Side-chain changes in a minibinder against a putative stress protein

A tryptophan on a helix marks the binding site on the target, a putative stress protein (general stress protein 26), among acidic, basic and nonpolar neighbours. The binder is a 67-residue minibinder. Every structure and binding outcome here is computed, and none comes from measurement.

Target sequence: MAAPTKETIAEAMRELDICMMTTTGDGGWMVSRPMSNNAQVDWDGDNWFFSRPDTRKMRDIQRDPRVTLDFEGDGTWITIRGEAKVHTDAELMREHWTPDIETWFGGDLDPDKVRLIQVEAVEAEIYGRDEGIVKMS

Starting binder sequence: SNETYRIVINYRKYDDGTLMVVMMIYDDEKDPVYMDYVHLDKDGNVLKKIGAYADLLEAIAKEIAAQ

In the starting model, the binder lays its strands across that tryptophan, target W104, while a loop reaches toward target R56 and K57. Changes always refer to binder residues. Each mutant is made from and compared with the reference, the best design so far, which is initially the starting binder.

The first mutant combines R12->E and H39->F. R12, on strand 1, lies against target P99 and T103 and forms a salt bridge with E102, while H39, on strand 3, has no steady partner. Carrying both changes, the binder is predicted to attach far less firmly. No reliable pose emerges. A carboxylate facing target E102 plausibly turns attraction into repulsion, though the phenylalanine may share the blame.

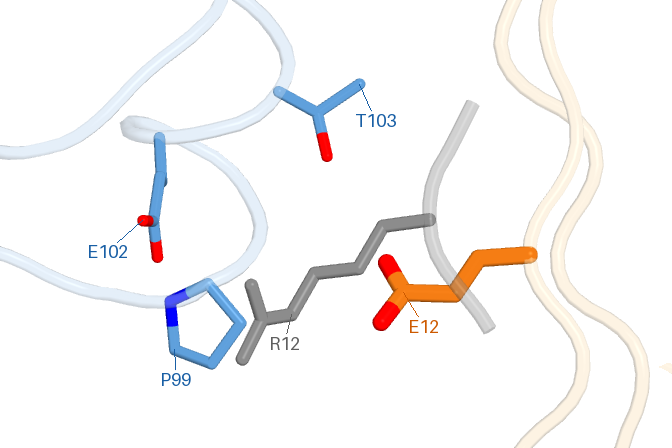
R12->E beside target P99, E102 and T103, with the old side chain gray, the new one orange and target residues blue. Only one of the repeated predictions is pictured each time, with dashes for its possible hydrogen bonds; some don't hold up in repeat predictions, and the text doesn't count them.

Y11->R and M20->S are tried together. Y11, on strand 1, only grazes target T103, whereas M20, on strand 2, rests on target D100, T103 and W104. The predicted effect on binding is negative. The binder cannot be placed with confidence. Serine is probably too small and polar to cover this patch, but the two changes are not separated.

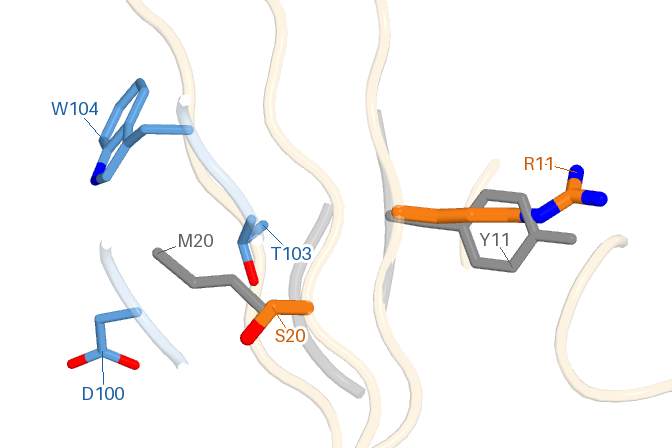
M20->S and Y11->R with target D100, T103 and W104.

H39->R alone replaces the strand 3 histidine that lacks a steady contact. The takeaway is that predicted binding improves, and this mutant becomes the reference. R39 forms a salt bridge with target D100, and binder K30 gains packing against target D54. The long, positively charged side chain appears to reach an acid that histidine leaves unused.

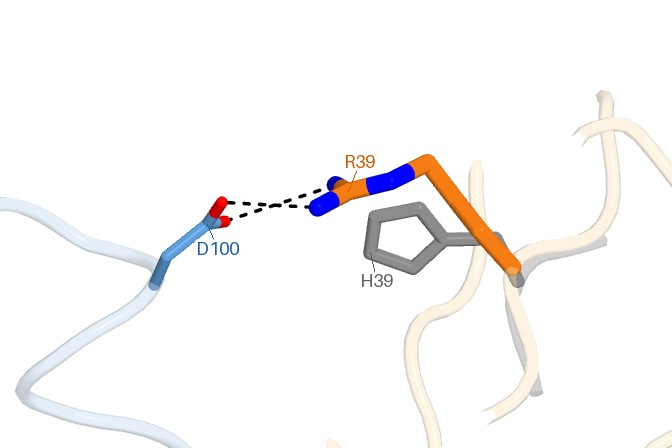
H39->R with target D100.

The next mutant carries D36->A on strand 3 and I50->S on strand 4. D36 skims target W104, and I50 leans on target D17. Relative to the reference, the pair makes the modelled interaction stronger, and both changes are kept. A36 lightly touches target I18 and W104, and S50 just reaches I18. These faint contacts do not explain the gain, although removing a charge beside nonpolar surface may help.

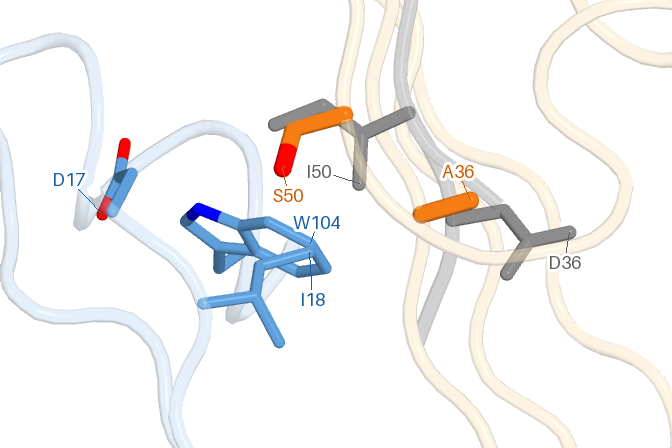
I50->S and D36->A with target D17, I18 and W104.

V33->A trims a strand 3 valine in marginal contact with target P34. There is reason to expect binding that is neither stronger nor weaker, so the reference stands. Alanine keeps the same slight contact, suggesting that the extra methyl groups add little. Some contacts lapse elsewhere without evident cost, including the salt bridge from binder E29 to target R59.

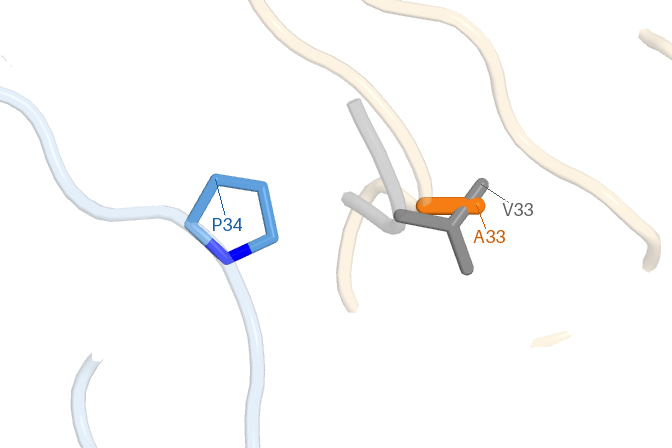
V33->A with target P34.

V8->E and N10->R both fall on strand 1. V8 has no regular contact, while N10 sits against target T103 and hydrogen-bonds to the backbone of T103 and W104. With the pair in place, predicted binding falls. E8 finds no partner, and R10 keeps the W104 bond and meets target G106 but leaves T103. Binder Y14 and M20 also lose contact with that threonine, so a looser fit there is a possible cause, attributable to neither change alone.

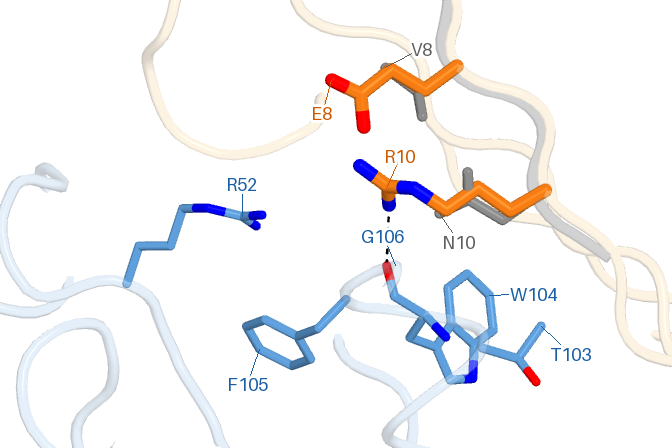
N10->R and V8->E with target T103, W104, F105 and G106.

M20->F puts a ring on strand 2, where the methionine of the current reference touches target D100 and T103. Carrying it, the binder is expected to attach more firmly, and the change is carried forward. F20 covers both residues and target W104 as well. A broad nonpolar face probably suits the tryptophan well enough to outweigh hydrogen bonds lost at binder N10, Y14 and D31.

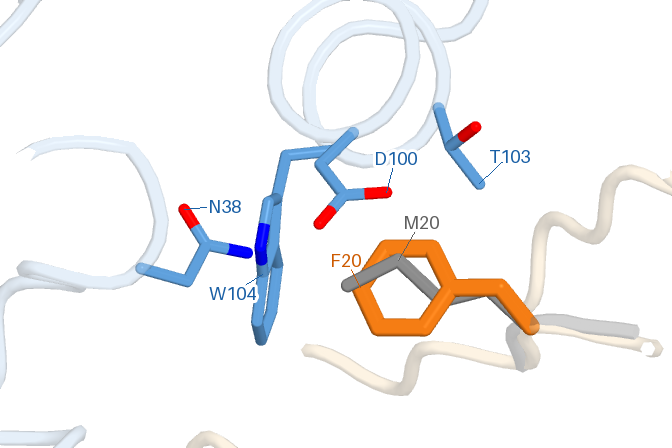
M20->F with target D100, T103 and W104.

Y14->F removes the hydroxyl from a strand 1 tyrosine that rests on target P99 and hydrogen-bonds to the side chain and backbone of D100. The computed effect on binding is neutral, and tyrosine stays. F14 retains only the proline contact, while binder N10 regains its bond to the target W104 backbone. The hydroxyl's bonds may yield little net benefit because they replace bonds to water.

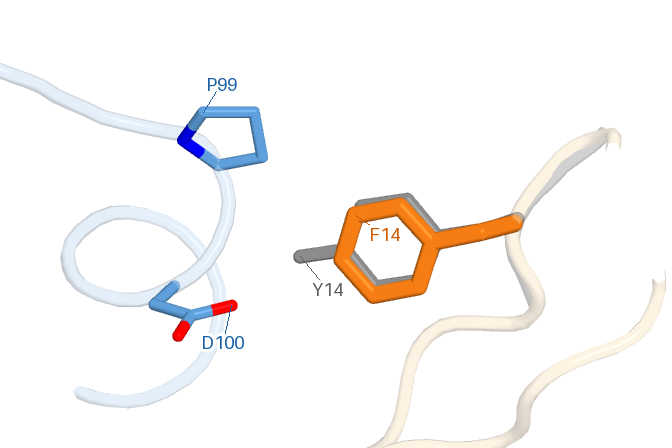
Y14->F with target P99 and D100.

R39->N exchanges the arginine paired with target D100 for a short, neutral amide. The upshot is that predicted binding deteriorates, and R39 is retained. Asparagine makes no lasting contact, just like the original histidine. Together these variants suggest that the position needs both reach and positive charge.

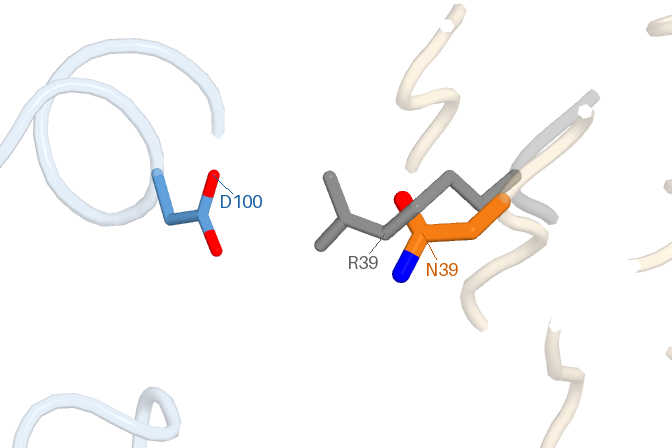
R39->N with target D100.

Another mutant joins K30->P with A36->M. In the loop, K30 lies against target D54 and T55 and forms a salt bridge with D54, while A36 brushes target I18 and W104. Compared with the reference, the predicted interaction is stronger, and both changes are adopted. P30 only skims the lysine's former partners, and M36 touches as lightly as alanine. The contacts offer no explanation, though proline may stiffen the loop in a useful shape.

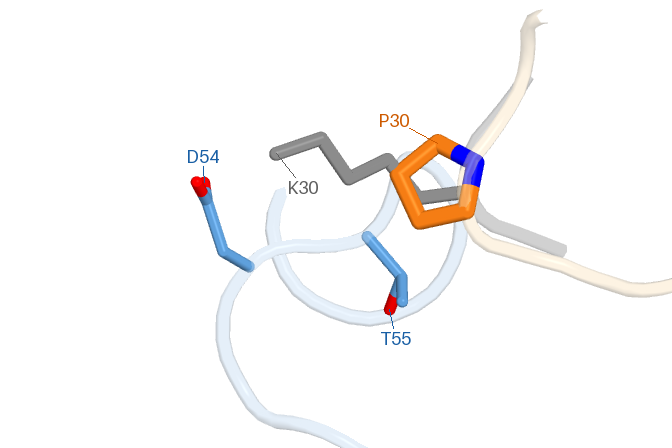
K30->P with target D54 and T55.

F20->N and Y37->V replace two aromatic residues. F20 covers target D100, T103 and W104, and Y37, on strand 3, lies over target D17, I18 and W104. Binding can be expected to weaken, so neither is kept. N20 hydrogen-bonds to D100 but gives up the ring's packing, and V37 no longer reaches I18. Lost nonpolar coverage at either position could be responsible, despite a new bond from binder S50 to the target I18 backbone.

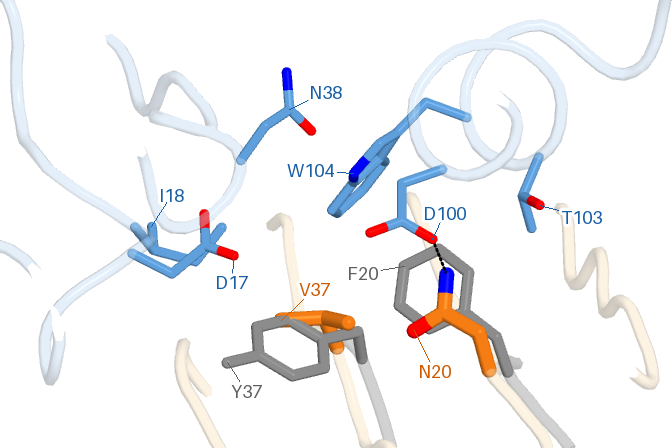
Y37->V and F20->N with target D17, I18, D100, T103 and W104.

V33->A returns alongside Y37->L. The valine grazes target P34, and the tyrosine contacts target D17, I18 and W104. With these in place, modelled binding rises, and the mutant becomes the reference. Both new residues preserve those contacts. Binder S50 now nestles against target I18 and bonds to its backbone, and binder K48 bonds to the target L16 backbone. Since V33->A alone is neutral in an earlier reference, leucine is the likelier contributor, perhaps because it reaches further than valine yet leaves strand 4 more room than tyrosine.

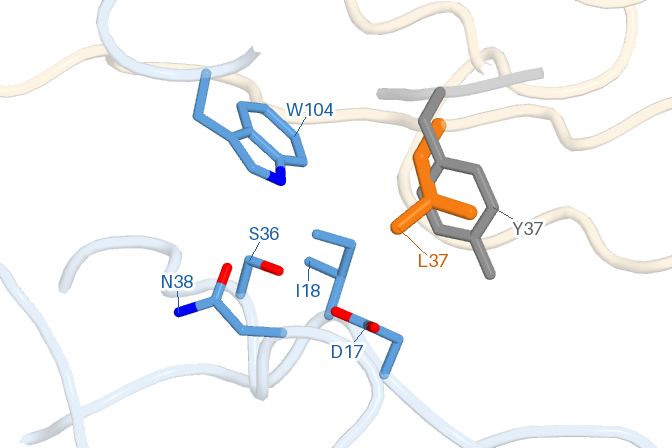
Y37->L with target D17, I18 and W104.

K48->D reverses the charge of a strand 4 lysine that touches target L16 and hydrogen-bonds to the backbone of R14 and L16. Carrying it, the binder is predicted to attach with about equal firmness, and the reference is unchanged. D48 has no steady partner, and binder F20 loses contact with target W104. Why these losses cost so little is unclear.

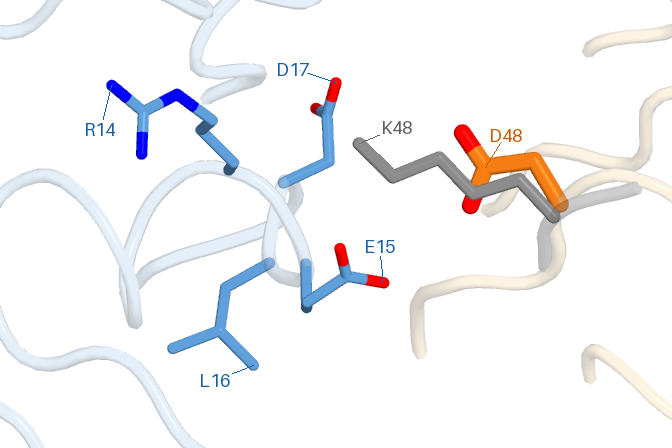
K48->D with target R14, E15, L16 and D17.

M36->A shortens a strand 3 side chain at the fringe of target W104. Its effect on predicted binding is neutral, and methionine remains. Alanine makes the same glancing contact. Size seems unimportant here, which points to P30 as the likelier source of the earlier joint gain, although the background now differs.

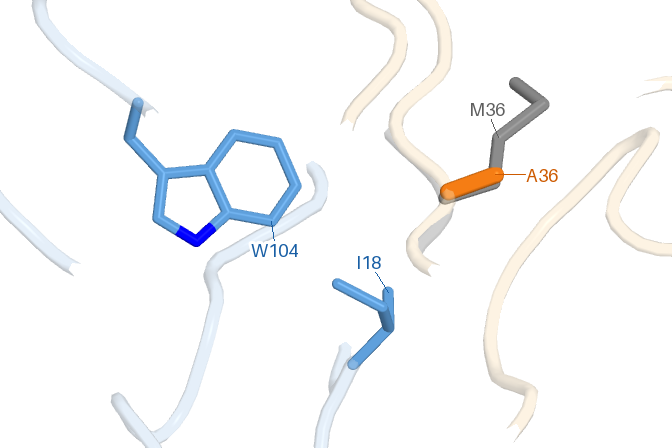
M36->A with target I18 and W104.

G51->W adds a large ring system at a loop glycine that scarcely meets target I18. Relative to the reference, it makes the computed interaction far weaker, and glycine stays. W51 gains no closer contact, and binder K48 loses its bonds to the target backbone. Those bonds appear dispensable in the K48->D mutant, so crowding or a distorted loop is the more plausible cause.

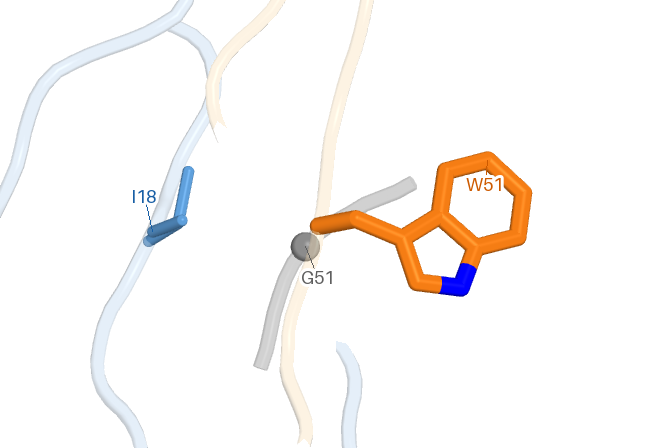
G51->W with target I18.

Y11->H alters the strand 1 tyrosine that just brushes target T103. The expectation is that binding becomes neither stronger nor weaker, and the change is not kept. Histidine touches the threonine just as faintly, consistent with a peripheral position that accepts either ring.

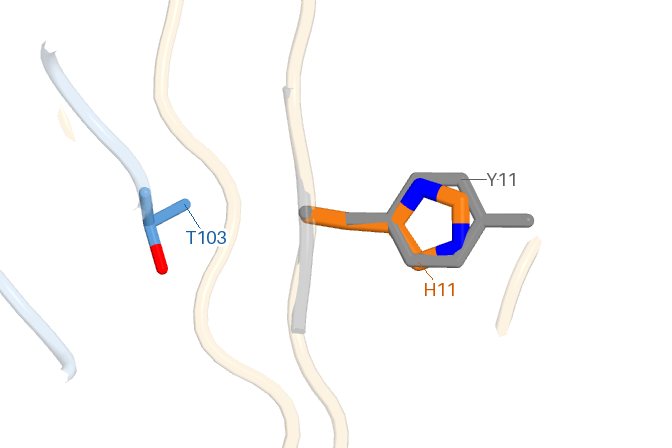
Y11->H with target T103.

V22->Y is paired with Y34->L. V22, on strand 2, sits against target T103 and W104, and Y34, on strand 3, skims target P34. With both in place, predicted binding falls sharply, and the reference stands. L34 remains marginal. Y22 keeps the valine's partners and bonds to the target T103 backbone, while binder N10 loses its hold on that residue. The larger ring may displace the asparagine, though losing Y34 could also unsettle the binder's fold.

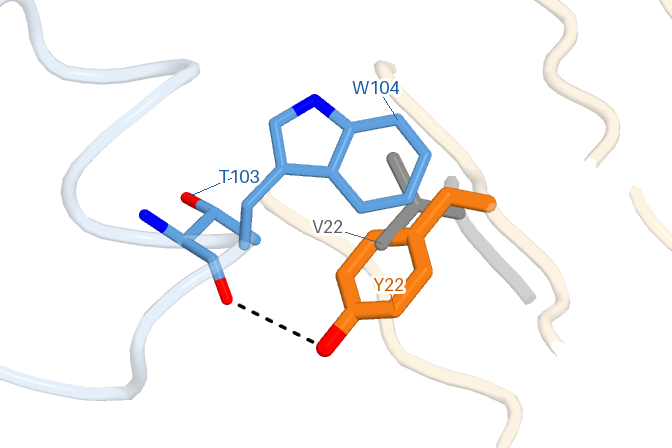
V22->Y with target T103 and W104.

The best design overall is the mutant that introduces V33->A and Y37->L, and it is predicted to bind far better than the start, with a confidently modelled interface. It also carries M20->F, K30->P, D36->M, H39->R and I50->S.

Final binder sequence: SNETYRIVINYRKYDDGTLFVVMMIYDDEPDPAYMMLVRLDKDGNVLKKSGAYADLLEAIAKEIAAQ

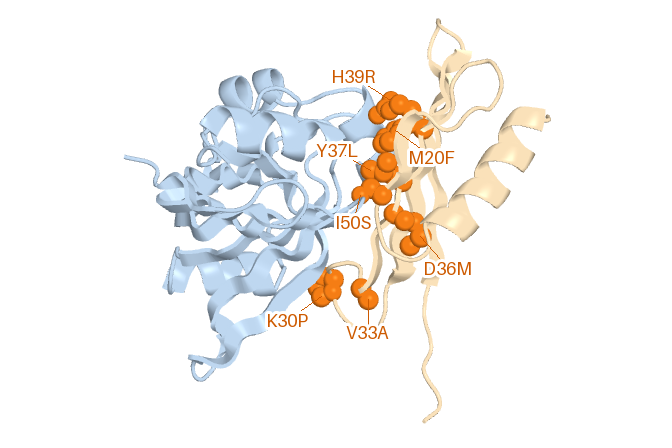
The whole final complex, with the target pale blue, the binder pale orange and side chains that differ from the start as orange spheres.

The predictions favor a nonpolar sheet face over target W104 and its neighbours T103, I18 and P34. Binder F20, V22, M24, M35 and L37 supply it, with an aromatic ring preferred at position 20 and leucine apparently best among the residues tried at 37. Binder positions 24 and 35 are never varied, so their role rests on modelled contacts alone.

Around this patch, the predictions favor complementary charge and compact polar groups. Binder R39 pairs with target D100, the best isolated example, while binder R12 pairs with target E102 and the untested binder D31 with target K57. Binder N10 and S50 bond to the target backbone. Proline appears to suit binder position 30, and positions 11, 14, 33, 36 and 48 allow some variation. The models disfavor a short neutral residue at binder position 39 and tryptophan in place of G51. On the weaker evidence of paired changes, they also disfavor an acid at 12, small polar residues at 20, and bulky side chains at 10 or 22.